The site on this target, a DUF721 domain-containing protein from Bacteroidia, posed a problem of mixed chemistry. Its helices placed greasy side chains among charged ones, and a neighbouring strand offered backbone groups for hydrogen bonding. A binder had to cover the nonpolar surface without stranding polar groups away from water.

Target sequence: MRRSNTQNLGQLLKDFVRDQRIDGKMKELEVVGHCQEMLGQTMGRYLRHISVKDGVLYLDLESSVVRSELMMLREELRARLNEKMGEEVIRKVVLR

Starting nanobody: QVQLVESGGGLVQAGGSLRLSCVVSGSISSNNIHGWYRQAPGKQRELVAAIVGDDLEQYVDSVKGRFTISKDNAKKTVYLQMNSLKPEDTADYFCNLLLIDDPITLVWGQGTQVTVSS

Predicted structure:
């Protein structure tokens, strides 16, 4: 039996990657975690899906107002996520 | 497209019990993590419990022995059984699902409120 001090999604993902031998998806999992941490506190009620495929971040938002506001910040979000990763992982942000 | 819907929240006296349900619509891969999170007013959303695939359960220390995460694959439902509830368990409870697939996808439900009166 293992006690866990998992505090947030980021730590859970790191533990999962280690346990499931999915190292090839590590950067994508990590950036999903960063995105959730950045957006979840302020617009988490509207953020239903975060997806990453081939360097593209897809965000599904339930509010057209929130989507419009985030549209104006897409490049800032991309830049901040890549800064947290230390490399260019996300090349494009798509709001759906 | 995968969607999650929580239910089962409500008002309960301290010491009471509630069972939260999270129904998954859509097709999901077996390589997944379901989690329950909660957010009290003025606080950040925090992990409460998670189940990796069908086997590995994890809990935050404050709920160990009181809360149990489980899943019913036939009903595509994840549960949080909450026993011995305390006022500090009062929060909005959210389920999520991380699909380790192509694409990697994190899905959230809309939440269900749990209020525990003293």
């Amino acid at each position: 039996m293992r006690r866990s001090n998992t505090q947030n999604l980021g730590q859970l993902l790191k533990d999962f990657v280690r346990d499931q031998r999915i190292d090839g998806k590590m950067k994508e999992l990590e950036v999903v975690g960063h995105c959730q941490e950045m957006l979840g506190q302020t617009m988490g009620r509207y953020l239903r899906h975060i997806s990453v495929k081939d360097g593209v971040l897809y965000l599904d938002l339930e509010s057209s107002v929130v989507r419009s506001e985030l549209m104006m910040l897409r490049e800032e979000l991309r830049a901040r996520l890549n800064e947290k990763m230390g490399e260019e992982v996300i090349r494009k942000v798509v709001l759906r | 497209q995968v969607q999650l819907v929580e239910s089962g929240g409500g008002l309960v006296q301290a010491g009471g019990s509630l069972r939260l349900s999270c129904v998954v619509s859509g097709s999901i891969s077996s390589n997944n993590i379901h989690g329950w999170y909660r957010q009290a007013p003025g606080k950040q959303r925090e992990l409460v419990a998670a189940i990796v695939g069908d086997d590995l359960e994890q809990y935050v220390d404050s709920v160990k022995g009181r809360f149990t995460i489980s899943k019913d694959n036939a009903k595509k439902t994840v549960y949080l059984q909450m026993n011995s509830l305390k006022p500090e368990d009062t929060a909005d409870y959210f389920c999520n699902l991380l699909l380790i697939d192509d694409p990697i996808t994190l899905v959230w439900g809309q939440g269900t409120q749990v209020t525990v009166s003293s």

None of these binders was made or tested, so every structure and binding effect is a prediction. Residues are numbered sequentially along each chain, without an antibody numbering scheme. Each mutant was built on the best design so far, the incumbent, and compared with it. All substitutions were in the binder, whose starting contacts came mostly from its third binding loop, CDR3.

## Position 98

Changing leucine 98 to isoleucine in CDR3 left predicted binding essentially unchanged. Leucine had rested against target Leu29, which isoleucine only grazed, and binder Leu106 lost its packing with target Ile50. These losses apparently mattered little, and the starting design remained the incumbent.

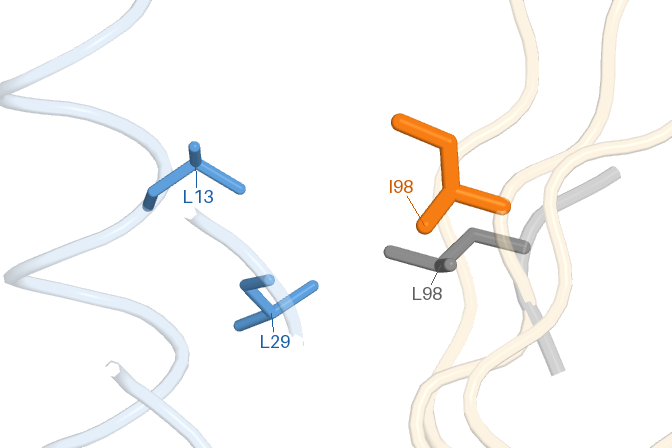
Leucine 98 to isoleucine beside target Leu13 and Leu29, with the old side chain gray, the new one orange and target residues blue. The close-ups each come from a single predicted structure, whose polar contacts are dashed; the discussion ignores those that don't recur across predictions.

## Positions 50, 54 and 104

A mutant combining alanine 50 to leucine, aspartate 54 to asparagine and isoleucine 104 to valine came out ahead in the prediction. In CDR2, the longer Leu50 reached target Leu9, while position 54 still had no lasting contact. In CDR3, Val104 preserved the packing on target Lys25, Glu28 and Leu29 and the backbone pairing with target Val52. Binder Ile33 also gained target Leu13, and binder Ile100 gained target Ile22 and Lys25. Broader nonpolar coverage may explain the gain, though no substitution was isolated. All three were carried forward.

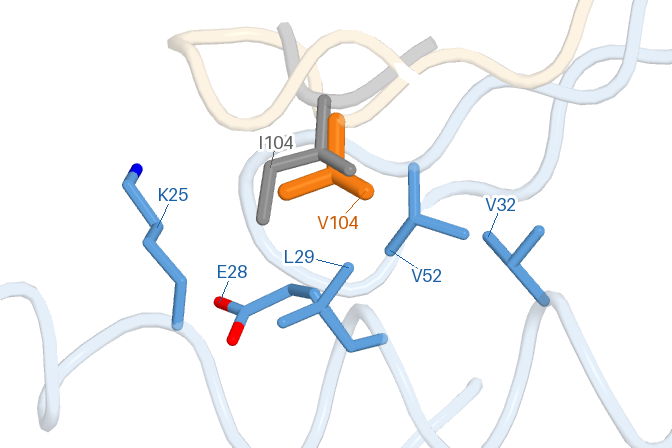
Isoleucine 104 to valine, with target Lys25, Glu28, Leu29, Val32 and Val52.

## Position 58

With glutamine 58 to phenylalanine, the binder was predicted to bind far worse. This CDR2 glutamine had lain against target Leu12, but the mutant had no reliable placement on the target. The position may have depended on glutamine's particular reach and polarity.

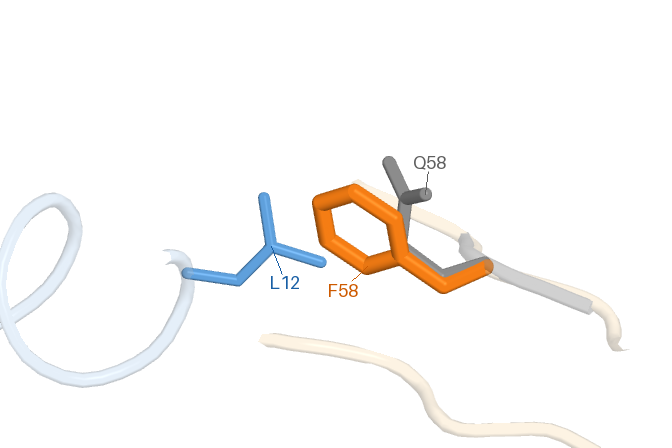
Glutamine 58 to phenylalanine near target Leu12, with the mutant overlaid on the incumbent's pose.

## Positions 52 and 100

Valine 52 to alanine together with isoleucine 100 to valine greatly improved predicted binding. Binder Ala52 in CDR2 still met target Phe16. Val100 in CDR3 gave up that ring but kept target Ile22, Lys25 and Leu29. Trimming both side chains may have eased crowding around the ring, although their contributions could not be separated. This mutant became the incumbent.

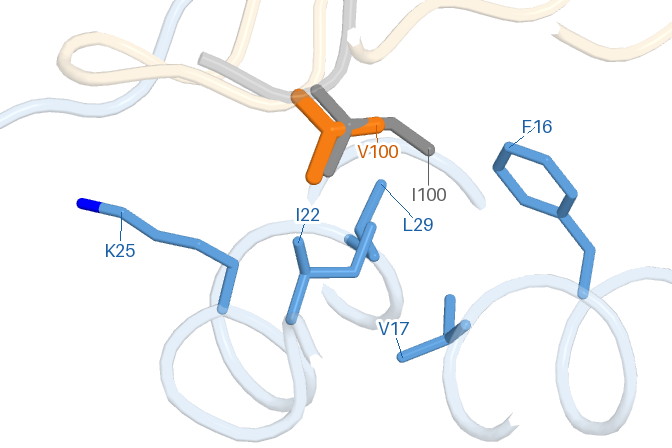
Isoleucine 100 to valine among target Phe16, Val17, Ile22, Lys25 and Leu29.

## Positions 58, 101 and 106

The mutant carrying glutamine 58 to asparagine, aspartate 101 to asparagine and leucine 106 to arginine was far inferior by the score. Binder Leu106 had packed against target Val32, Gln36 and Ile50, pairing its backbone with the last. The binder now lay differently, with Arg106 salt-bridged to target Glu69, Asn58 near target Met72 and Glu76, and Asn101 bonded to target Tyr46. A charge probably suited the leucine's largely nonpolar niche poorly, but any of the substitutions could have contributed.

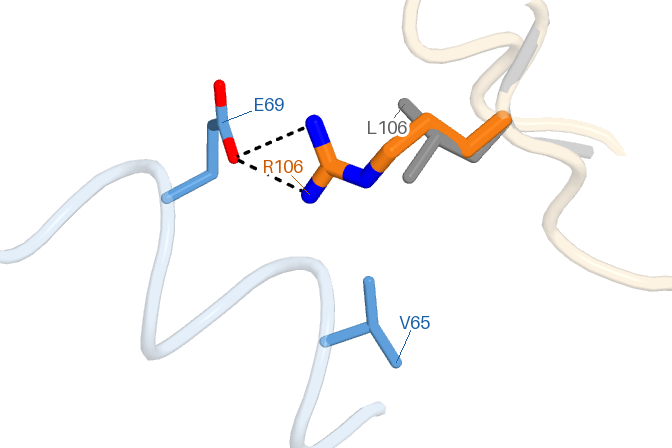
Leucine 106 to arginine near target Val65 and Glu69, with the old binder overlaid on the new pose.

## Positions 54, 103 and 105

Asparagine 54 to tyrosine, proline 103 to valine and threonine 105 to isoleucine together came out far behind in the prediction. Position 54 lost its hold on target Gln20, while Val103 kept target Lys53 but lost target Ser51. Ile105, having no hydroxyl, lacked threonine's hydrogen bond to that serine. The binder shifted, parting its Asp102 from target Lys53 and its Val100 from target Leu29. The loop's shape and polar contacts may both have suffered.

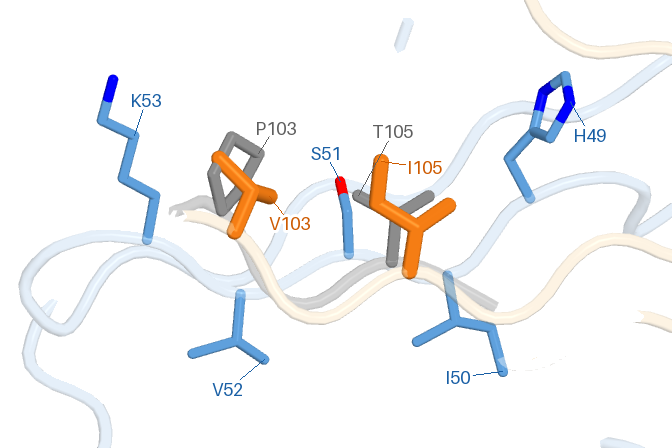
Proline 103 to valine and threonine 105 to isoleucine along target His49 to Lys53.

## Position 107

Valine 107 to lysine made the design much less likely to bind, by the model. This CDR3 valine had packed on target His49, whereas lysine only brushed that residue and target Arg48. Binder Gln1 and Val2 lost their contacts with the histidine, and Gln1 its bond to target Asp60. Despite new packing by binder Leu98 and Thr105, a long positive side chain seemed ill suited to this basic neighbourhood.

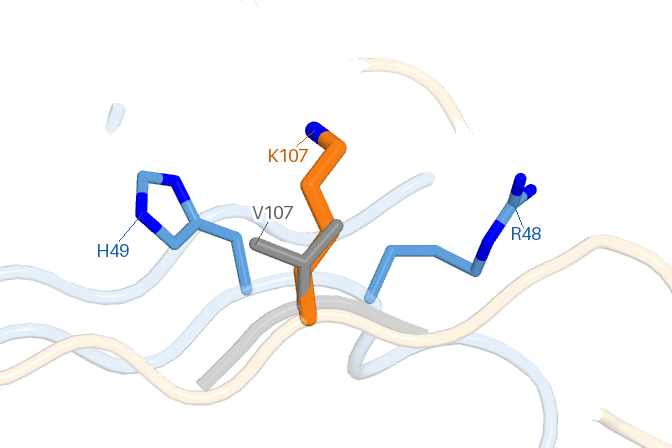
Valine 107 to lysine beside target Arg48 and His49.

## Position 53

Predicted binding was improved by glycine 53 to serine in CDR2. Glycine had made no persistent contact, and serine only skimmed target Phe16. However, binder Asn31 gained packing on target Phe16 and Gln20, and binder Gln1 a hydrogen bond to target His49. Serine may have acted indirectly by steadying the loop, and it joined the incumbent.

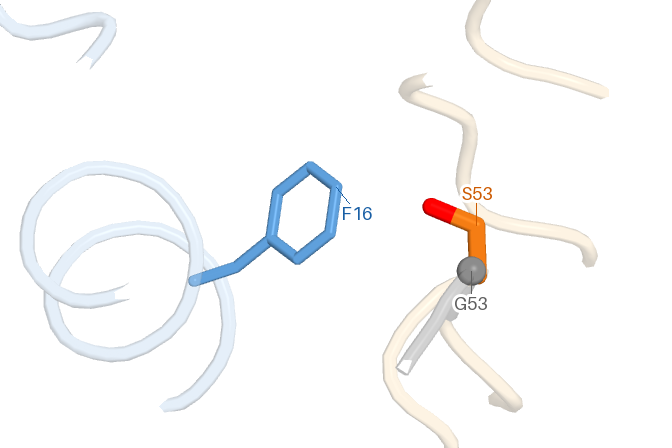
Glycine 53 to serine near target Phe16.

## Positions 32 and 105

Pairing asparagine 32 to leucine with threonine 105 to tyrosine sharply reduced predicted binding. Position 32, in CDR1, only grazed target Phe16 before and after. Tyr105 packed on target His49 and Ser51, trading threonine's hydrogen bond to the serine for one to the histidine. Binder Val100 regained target Phe16, while binder Asn31 lost its packing on target Gln20 and binder Leu47 left target Asn8. These exchanges did not reveal which substitution was responsible.

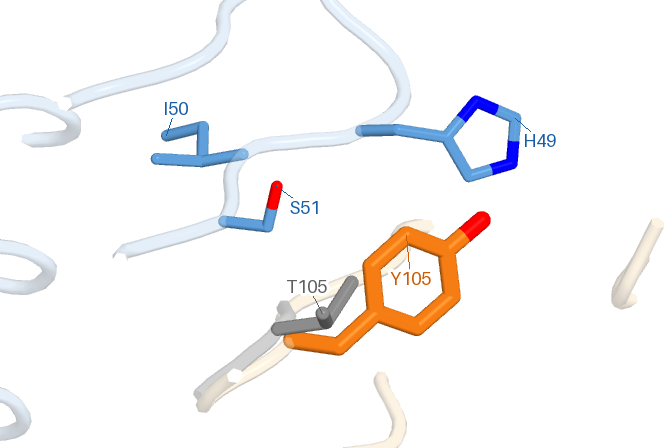
Threonine 105 to tyrosine, with target His49, Ile50 and Ser51.

## Positions 56 and 106

The mutant with leucine 56 to isoleucine and leucine 106 to phenylalanine was predicted to bind much worse. In CDR2, Leu56 had covered target Leu12, Asp15 and Phe16, but isoleucine merely brushed target Asp19. Phe106 retained the backbone pairing with target Ile50, yet traded packing on that residue for target Leu9. Binder Leu50 lost target Leu9, and binder Leu47 and Gln58 lost target Asn8. Both substitutions were hydrophobic, which suggested that shape mattered as well.

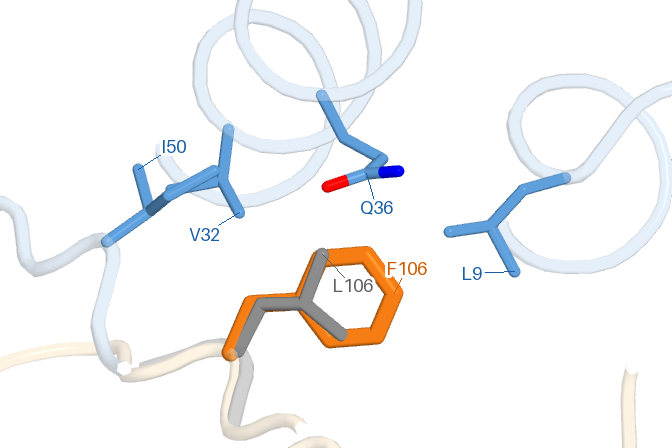
Leucine 106 to phenylalanine among target Leu9, Val32, Gln36 and Ile50.

## Positions 54, 104 and 106

Asparagine 54 to leucine, valine 104 to phenylalanine and leucine 106 to valine gave a mutant far inferior by the score. No dependable pose emerged. Binder Asn54 had rested on target Phe16 and Gln20, while Val104 and Leu106 had fitted between helix and strand. Enlarging one of that pair and shrinking the other plausibly spoiled the fit.

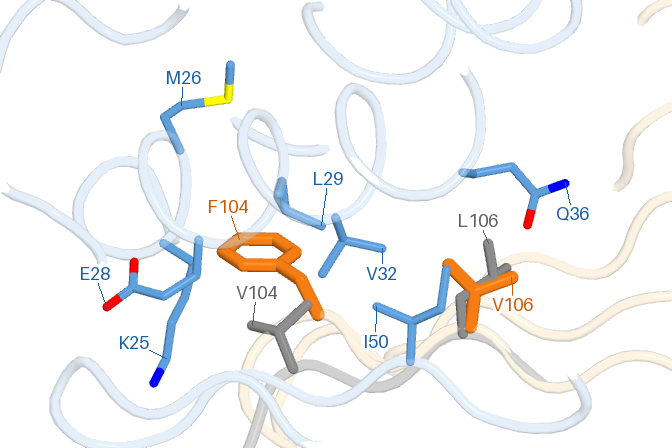
Valine 104 to phenylalanine and leucine 106 to valine, overlaid on the incumbent's pose near target Lys25, Leu29, Val32 and Ile50.

## Position 32

On its own, asparagine 32 to leucine came out far behind in the prediction. Its faint contact with target Phe16 vanished, the binder shifted, and binder Gln44 and Leu47 lost target Gln41 and Asn8, respectively. So slight a direct contact could hardly explain the drop, and asparagine may instead have supported CDR1's conformation. This substitution could also have accounted for the earlier loss alongside Tyr105.

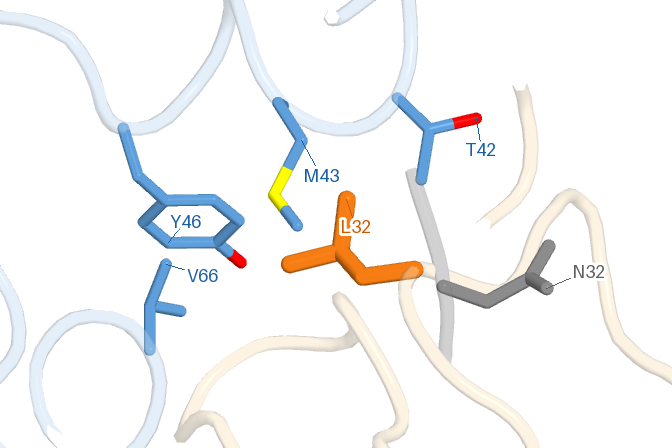
Asparagine 32 to leucine near target Thr42, Met43, Tyr46 and Val66, with the old binder overlaid on the new pose.

## Positions 53, 98 and 104

Combining serine 53 to aspartate, leucine 98 to isoleucine and valine 104 to alanine made binding much less likely, by the model. The mutant could not be placed with confidence. Ile98 had been tolerated in the starting design, so suspicion fell more on a charge near target Phe16, or on alanine covering too little of target Leu29. Neither was isolated.

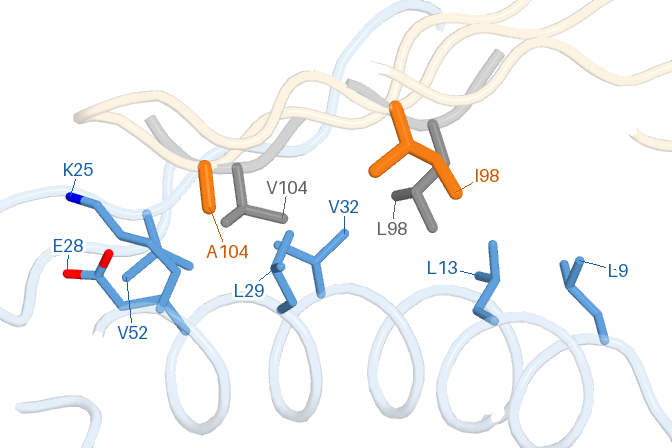
Valine 104 to alanine and leucine 98 to isoleucine, with target Leu9, Leu13, Lys25, Glu28, Leu29, Val32 and Val52.

## Aspartate at 104

Predicted binding was greatly reduced by valine 104 to aspartate. The binder adopted another pose, exchanging valine's helix packing and its backbone pairing with target Val52 for salt bridges to target Arg21 and Lys25. The original niche, bordered by target Leu29 and the acidic Glu28, probably required a nonpolar side chain of suitable shape.

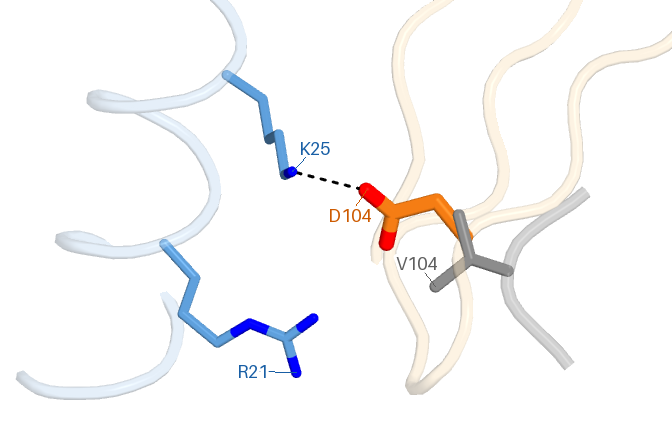
Valine 104 to aspartate beside target Arg21 and Lys25, with the old binder overlaid on the new pose.

## Positions 50, 104 and 105

A mutant with leucine 50 to isoleucine, valine 104 to proline and threonine 105 to serine was predicted to bind far worse. It yielded no trustworthy pose. The substitutions altered both the binder's contact with target Leu9 and Leu12 and the CDR3 segment lying along target Ser51 and Val52, so the cause remained ambiguous.

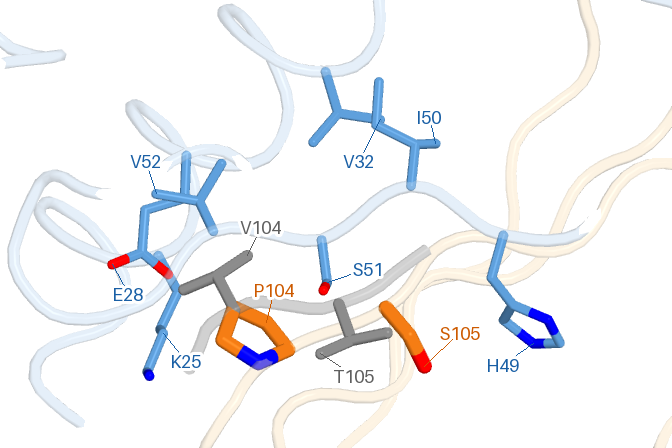
Valine 104 to proline and threonine 105 to serine near target Lys25, Glu28, Val32 and His49 to Val52.

## Proline at 104

Valine 104 to proline alone was also far inferior by the score. Again no reliable pose was found, so proline could have sufficed to explain the preceding result. It lacks an amide hydrogen and constrains the backbone, and probably disrupted both the pairing with target Val52 and valine's snug fit.

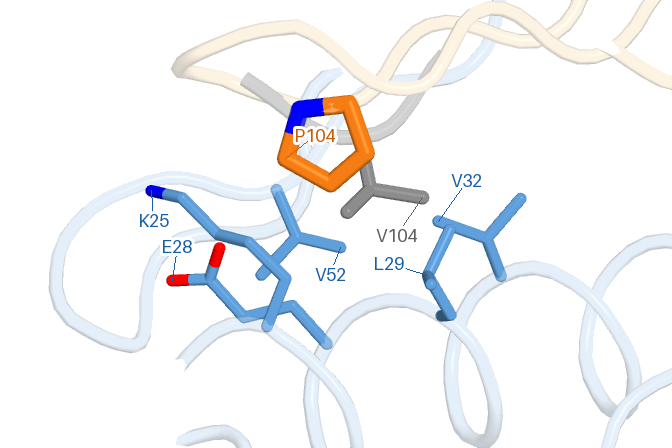
Valine 104 to proline, with target Lys25, Glu28, Leu29, Val32 and Val52.

## Position 101

Aspartate 101 to leucine left the mutant far behind in the prediction. Its backbone hydrogen bond to target Lys25 gave way to packing on target Met38 as the binder shifted. Binder Gln1 and Gln44 lost their bonds to target His49 and Gln41, respectively. Aspartate may have helped shape the CDR3 turn, although the contacts did not establish this.

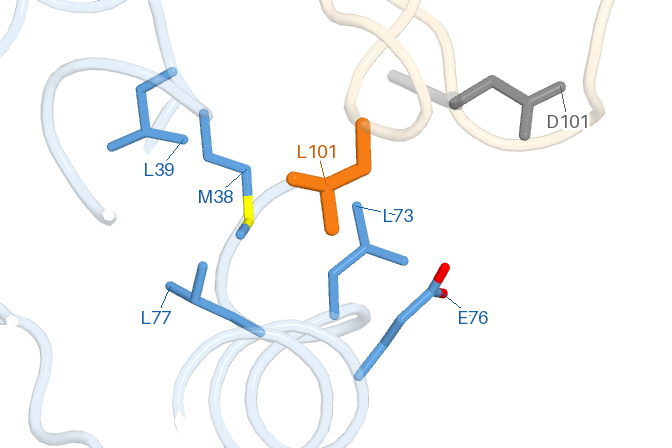
Aspartate 101 to leucine near target Met38, Leu39, Leu73, Glu76 and Leu77, with the old binder overlaid on the new pose.

## What the predictions favored

The best design carried Leu50, Ala52, Ser53, Asn54, Val100 and Val104. It was predicted to bind far better than the start, with a confidently modelled interface.

Final sequence: QVQLVESGGGLVQAGGSLRLSCVVSGSISSNNIHGWYRQAPGKQRELVALIASNDLEQYVDSVKGRFTISKDNAKKTVYLQMNSLKPEDTADYFCNLLLVDDPVTLVWGQGTQVTVSS

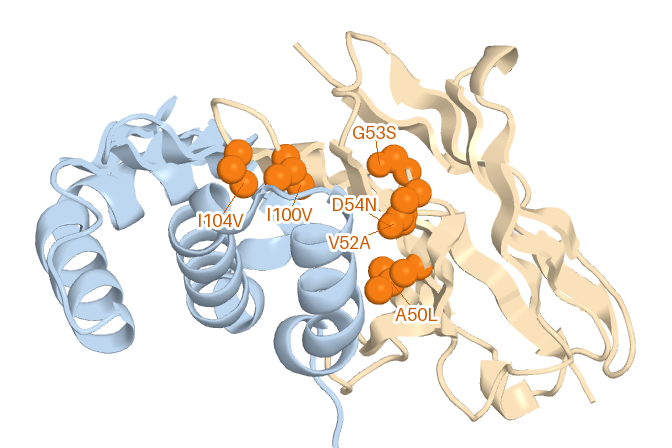
The whole final complex, with the target pale blue, the binder pale orange and side chains differing from the start as orange spheres.

The predictions favored a CDR3 running alongside the target's strand, with binder Val104, Leu106 and Trp108 pairing their backbones with target Val52, Ile50 and Arg48. Medium aliphatic side chains at binder positions 98, 100, 104 and 106 covered the helical surface around target Leu29 and Val32, and binder Val107 rested on target His49. Binder Thr105 supplied a hydroxyl to target Ser51, and binder Asp102 a countercharge to target Lys53.

Around target Leu9, Leu12 and Phe16, the favored binder had nonpolar Ile33, Leu50 and Leu56, small residues at 52 and 53, and polar Asn31, Asn54 and Gln58 at the rim.

The clearest things to avoid in the binder, each modelled alone, were aspartate or proline at 104, lysine at 107, phenylalanine at 58, and leucine at 32 or 101. Close fit appeared to count for more than added bulk, and new salt bridges did not compensate for losing the strand pairing.